# Side-chain replacements in a minibinder against an actinomycete cupin

The target was a cupin domain-containing protein from Actinomycetes, or possibly one domain of it. The site comprised a face of β-strands, the surrounding loops and the N-terminal segment. The starting binder was a helical miniprotein of 77 residues. All structures and binding effects were computed, not measured.

Target sequence: MRVIRDVMPAGTYGGNFSGEVSLAMLRAAADDSEPDVALVRFLEGATTHWHSHPGGQLFWVVEGRALVGTKGDGAIVLQPGTLIEAPGDESHWHGAAPGLDTTLLTITWGTTVWSANPAPSSPTMKEEP

Starting binder: MSVIEKLVKKFPDLFKEYKGFKKEDAEKLLKLGSKFAREAQENNAFKSIKSKVKKELGLTDEEFEELMNFVAENRAV

Here is the predicted structure of the unmutated complex.
């Protein structure tokens, strides 16, 4: 058992986001059989572009109001305490609901595959029960 | 010049077998950056590992930050 106390703060690099996003790396994977673990903060409706994770991703909504989308203009509104399981190679986007913030705990396998396509600017929103 | 391009030019022996596409150079850089992040976390020594990496690779603070942003964006989002 090891307690990890050093958190690696990060910003963004390649413009794969709309709006302001910041990261804190909690655990770096030794190889693709292990996940990277991070906190990802989205401000005021910020979102990722469309992307996928070869080994899949889990994420947990820590605070705020999150959105996730997997097809077209649709989005699911997520509340704190929600766990999302994204299968390997599924194209998706995620971020904060319009005008709101969110923090996600992400658990990600493999190197992210980015698309140039931004998330929908006016998604059709549904709230998960 | 991006930190990726700088490092590819600075360490040609590390990247010589991955000539051609920027994707392959990016994969090498992600492995290198992830190795440093892992070492820092295993030792709870991010500050000292940062200093070591900056000296070994000849990076400024801004270049090191760019490397870590690149790693985080491509591994953890």

Every replacement was made in the binder's current lead, initially the starting design.

## 1. F70W, E73N, A76N and V77S

Phe70 lay against target Tyr13, while Glu73 hydrogen-bonded to the target's Tyr13, Gly14 and Asn16. Ala76 touched target Met25, and Val77 met target Phe17, Leu23 and Trp114. Where these replacements were made, predicted affinity fell sharply. No reliable pose emerged, so no single cause could be identified, although small polar side chains may have suited these greasy surfaces poorly.

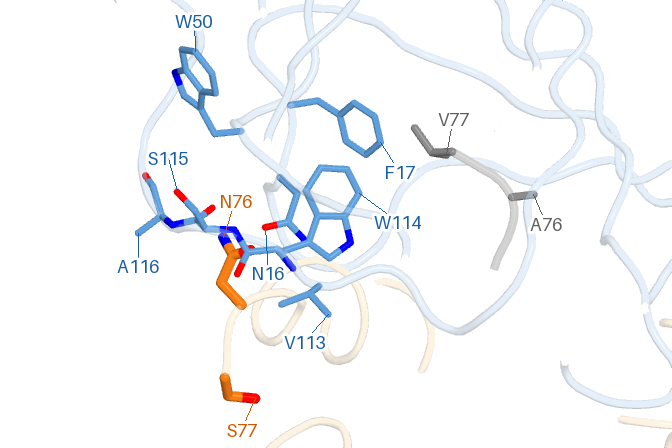
V77S and A76N are overlaid on the earlier pose near target Phe17 and Trp114, with old side chains gray, new ones orange and target residues blue. In every panel, a dashed line is a polar contact in that particular model; only those that persist from model to model count as bonds in the text.

## 2. I4V and S34M

Ile4 rested on target Tyr13, and Ser34 grazed target Ala28 and Ala29. This mutant was predicted to bind about as well as the current lead, which was retained. Met34 settled against Ala29, while the shorter Val4 hardly reached Tyr13, so a small gain may have offset a small loss.

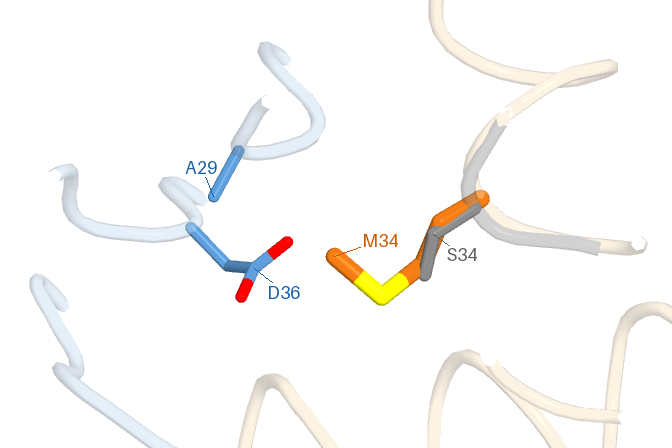
S34M is shown with target Ala29 and Asp36.

## 3. F46Y and E65D

Phe46 lay against target Asp6 and Met8, its backbone hydrogen-bonding to Asp6. Glu65 had no persistent target contact. With these replacements, the binder was predicted to hold the target more firmly, and both were carried forward. Tyr46 kept the same partners, Asp65 remained unengaged, and the binder's Glu42 gained a backbone hydrogen bond to target Arg2. A hydroxyl might suit the polar surroundings of Asp6, but the contacts offered no clear explanation.

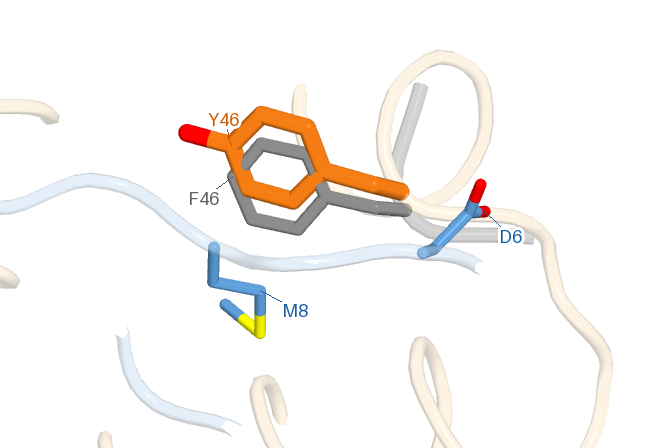
F46Y is shown with target Asp6 and Met8.

## 4. L30H and A76G

Leu30 only brushed target Thr111, and the Ala76 backbone hydrogen-bonded to target Thr106. With both replacements in place, the binder fell far below the current lead in predicted binding. Those contacts survived, but hydrogen bonds from binder Glu42 and Asn44 to target Arg2 and Val3 disappeared. Glycine may have made the tail too flexible, though the local contacts did not explain so large a drop.

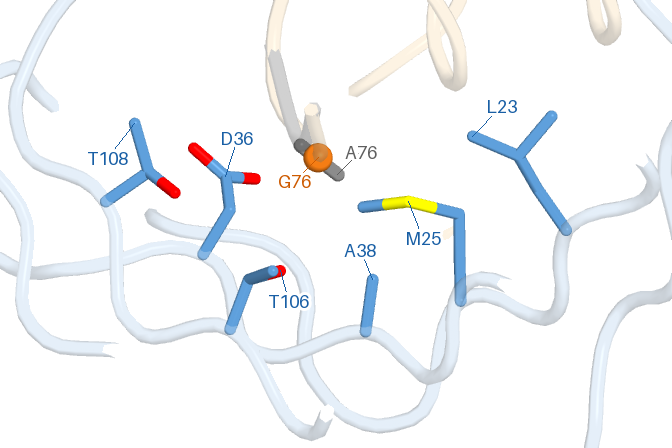
A76G is shown with target Leu23, Met25 and Thr106.

## 5. A45I, E66R, N69H and E73P

The Ala45 backbone bonded to target Asp6. Glu66, Asn69 and Glu73 lined the target loop from Gly11 to Phe17, the latter two hydrogen-bonding to its backbone. These replacements greatly loosened the binder's predicted grip, and no dependable complex was obtained. Proline was a plausible contributor, since it disrupts helices and cannot reproduce glutamate's side-chain hydrogen bonds.

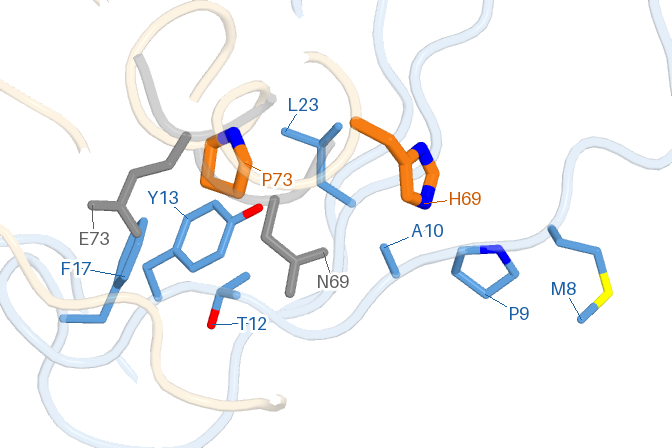
E73P and N69H are shown with target Thr12, Tyr13 and Phe17.

## 6. R38Y and E66D

Arg38 formed a salt bridge with target Glu34 and a hydrogen bond to the target's Ala28 backbone, despite lying near the like-charged target Arg27. Glu66 touched target Tyr13. Where both were replaced, predicted affinity declined. Asp66 still touched Tyr13, but Tyr38 retained only contact with target Ala30. Losing arginine's polar interactions probably outweighed any relief from repulsion.

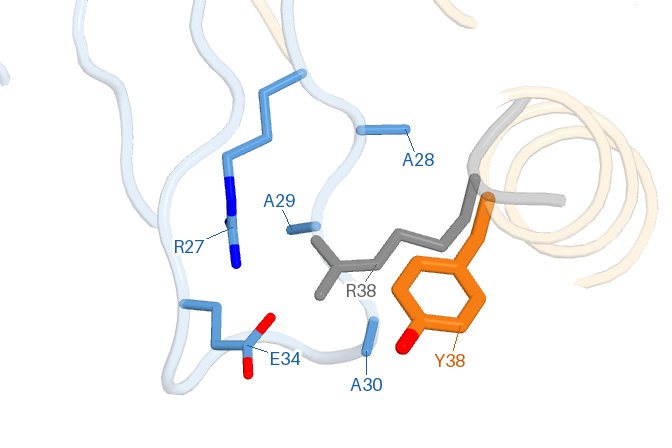
R38Y is shown with target Arg27, Ala30 and Glu34.

## 7. I4L, E42H, A72S and E73Q

On the target, Ile4 touched Tyr13, Glu42 met Arg2, Ala72 sat on Leu23 and Met25, and Glu73 bonded to Tyr13, Gly14 and Asn16. This mutant was predicted to be a much worse binder than the current lead. Leu4, His42 and Ser72 kept their neighbors, but Gln73 lost the hydrogen bonds to Gly14 and Asn16. A carboxylate may serve this loop better than an amide, and serine's hydroxyl may have been costly on a nonpolar patch.

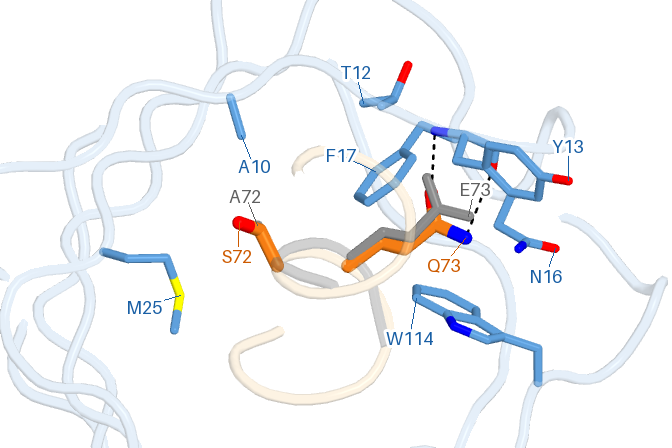
E73Q and A72S are shown with target Tyr13, Asn16 and Met25.

## 8. R38H, A72M, R75Y and V77Q

Arg38 paired with target Glu34, and Arg75 with target Asp32 and Asp36. Ala72 and Val77 both contacted target Leu23. With these replacements, the binder was predicted to hold the target far less firmly, and its placement was uncertain. Removing both arginines presumably sacrificed charge pairing, while the larger side chains at 72 and 77 may have crowded the interface.

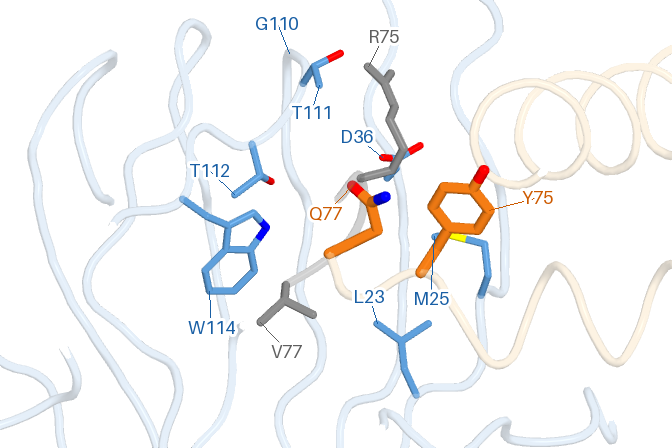
V77Q and R75Y are shown with target Leu23, Asp36 and Trp114.

## 9. A37S, Y46H, R75S and V77K

Ala37 and Tyr46 both touched target Met8. Arg75 engaged the target's Asp32 and Asp36, and Val77 its Phe17, Leu23 and Trp114. With these replacements in place, the binder greatly underperformed the current lead in prediction, yielding no trustworthy pose. Likely liabilities included the removal of Arg75's charge and the introduction of lysine among hydrophobic residues.

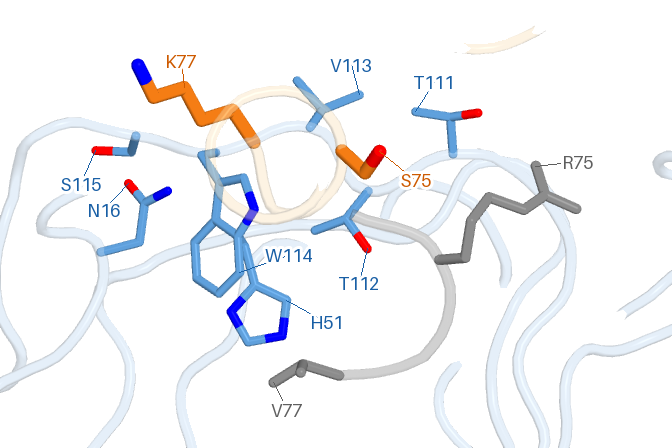
R75S and V77K are overlaid on the earlier pose near target Thr111 and Trp114.

## 10. F70A, N74F and R75L

Phe70 contacted target Tyr13, Asn74 hydrogen-bonded to target Thr112 and Trp114, and Arg75 bridged target Asp32 and Asp36. The replacements loosened the binder's predicted grip. Ala70 still touched Tyr13, and Phe74 stacked up against Tyr13 and Trp114 but lost the hydrogen bond to the latter. Leu75 could not form salt bridges, and a new one from binder Lys31 to Asp32 apparently did not make up the losses.

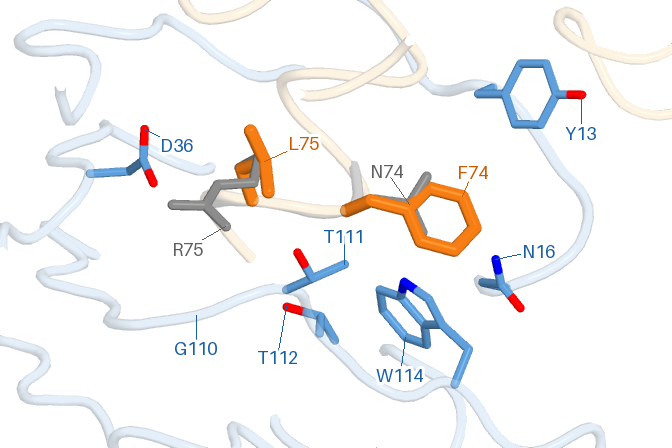
R75L and N74F are shown with target Tyr13, Asp36 and Trp114.

## 11. R38Q, A45K and V77T

Arg38 bonded to target Glu34 and Ala28, the Ala45 backbone bonded to target Asp6, and Val77 nestled against target Phe17, Leu23 and Trp114. Where these were replaced, predicted affinity dropped. Lys45 preserved the backbone bond, but Gln38 lost both polar interactions and Thr77 no longer reached Leu23. Neutralizing position 38 or adding polarity at 77 could have accounted for the decline.

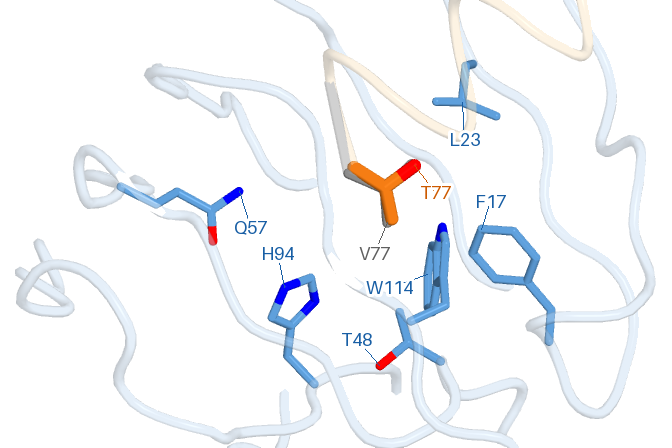
V77T is shown with target Phe17, Leu23 and Trp114.

## 12. E42T, Y46F, V71I and V77I

On the target, Glu42 contacted Arg2, Tyr46 touched Asp6 and Met8, Val71 touched Met25, and Val77 met Phe17, Leu23 and Trp114. This mutant was a worse predicted binder than the current lead. Phe46 kept its partners, but Thr42 scarcely reached Arg2 and Ile71 lost steady contact. Ile77 exchanged Trp114 for target Val40, suggesting that even an extra methylene could shift the tail.

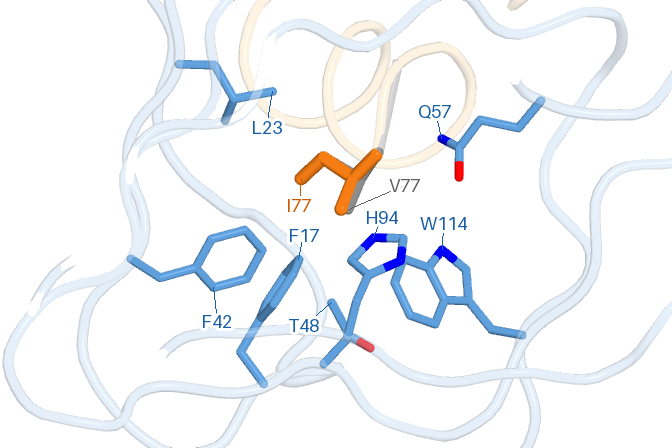
V77I is shown with target Phe17, Leu23 and Trp114.

## 13. V3W, A37M and Q41N

Val3 had no stable target contact, and Ala37 touched target Met8. Gln41 spanned target Ile4, Met8 and Arg27 and hydrogen-bonded to the target backbone at Met25, Leu26 and Ala28. With these replacements, the binder held the target more firmly in prediction and became the current lead. Trp3 reached target Tyr13, and Met37 covered both Met8 and Met25. Asn41 kept only Leu26 among its hydrogen-bond partners, so the added nonpolar contact was the likelier benefit.

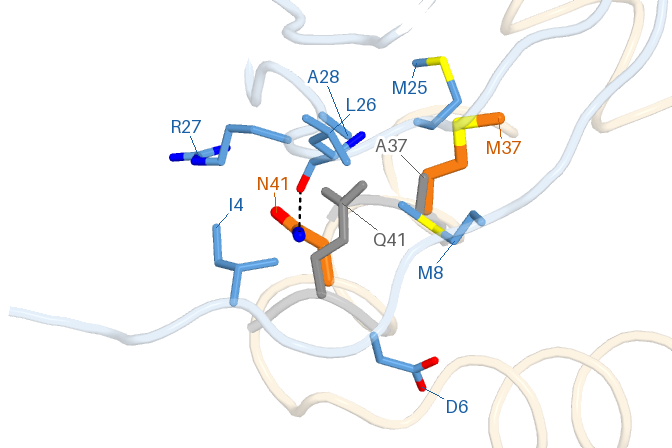
Q41N and A37M are shown with target Met8, Met25 and Leu26.

## 14. M37L, E42D, K52R and K54Q

Met37 covered target Met8 and Met25, and Glu42 lay against target Arg2. Lys52 and Lys54 made no lasting target contact. With these replacements in place, the binder was predicted to outperform the current lead, and all were carried forward. Leu37 kept both methionine contacts, while Arg52 and Gln54 stayed unengaged. Asp42 formed a salt bridge with Arg2, suggesting that the shorter acid placed its charge better.

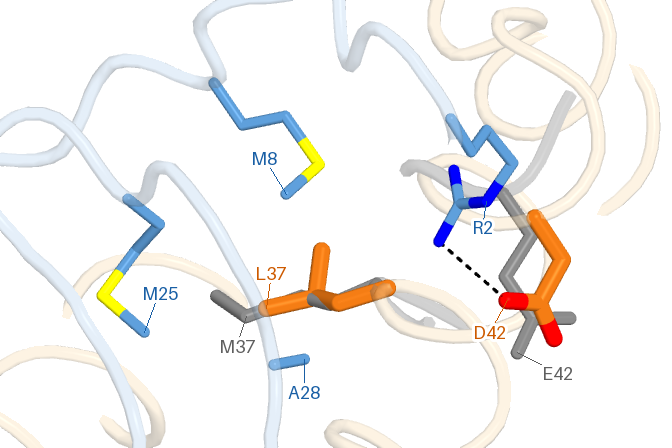
M37L and E42D are shown with target Arg2, Met8 and Met25.

## 15. W3Y and N69R

Trp3 rested on target Tyr13, and Asn69 hydrogen-bonded to the target backbone at Gly11 and Thr12. The two replacements weakened the binder's predicted grip. Tyr3 made no steady contact, and Arg69 touched Tyr13 but lost those hydrogen bonds. This loop appeared to suit a large ring at 3 and a compact amide at 69, though the effects were not separated.

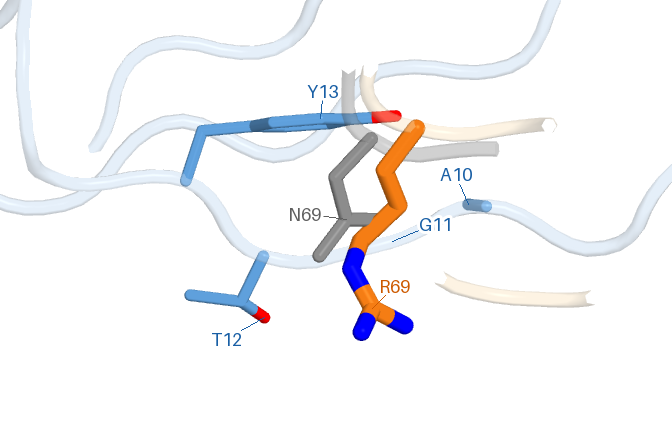
N69R is shown with target Gly11, Thr12 and Tyr13.

## 16. W3V, D42E and K47E

Trp3 contacted target Tyr13, Asp42 paired with target Arg2, and Lys47 had no consistent partner. Where these replacements were made, predicted affinity slipped. Val3 and Glu47 made no steady contact, and Glu42 only grazed Arg2. The result was consistent with contributions from the tryptophan, the aspartate or both.

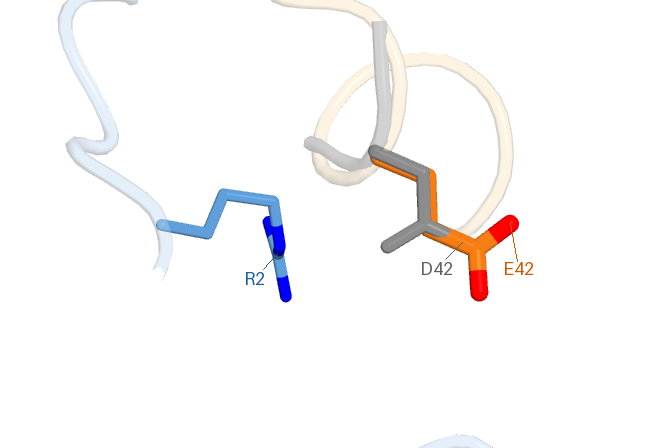
D42E is shown with target Arg2.

## The resulting design

Mutant 14 was the best design overall, carrying V3W, A37L, Q41N, E42D, F46Y, K52R, K54Q and E65D. It was predicted to bind far better than the starting design, with a confidently modelled interface.

Final binder: MSWIEKLVKKFPDLFKEYKGFKKEDAEKLLKLGSKFLREANDNNAYKSIKSRVQKELGLTDEEFDELMNFVAENRAV

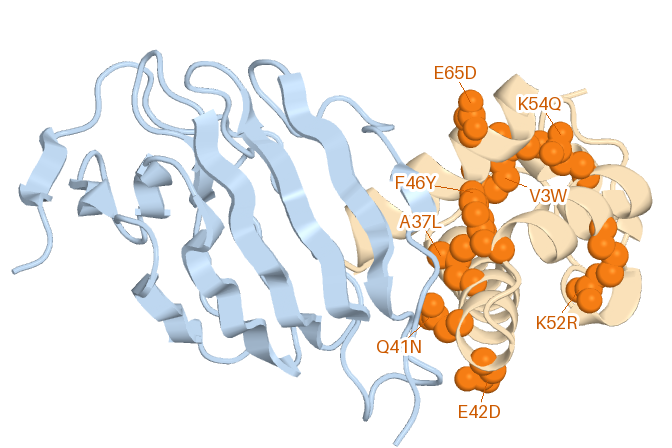
The final complex is shown with the target pale blue, the binder pale orange and side chains that differ from the start as orange spheres.

## What the predictions favored

Because replacements were always combined, individual preferences remained inferences. The predictions favored keeping the binder's C-terminal region intact. Asn69 and Glu73 hydrogen-bonded to the target's Gly11–Asn16 loop, Asn74 to target Thr112 and Trp114, and Arg75 paired with target Asp32 and Asp36. Small nonpolar Ala72, Ala76 and Val77 fitted the surface formed by target Phe17, Leu23, Met25 and Trp114.

Elsewhere, the models favored tryptophan at binder position 3 against target Tyr13, a medium-sized hydrophobic side chain at 37 over target Met8 and Met25, and tyrosine at 46 beside target Asp6 and Met8. Asn41 bonded to the target backbone, while Arg38 and Asp42 complemented target Glu34 and Arg2, respectively.

The changes to avoid were removal of Arg38 or Arg75, replacement of Asn69 or Glu73, and polar or larger side chains at 72, 76 or 77. Every mutant containing one of these had weaker predicted binding.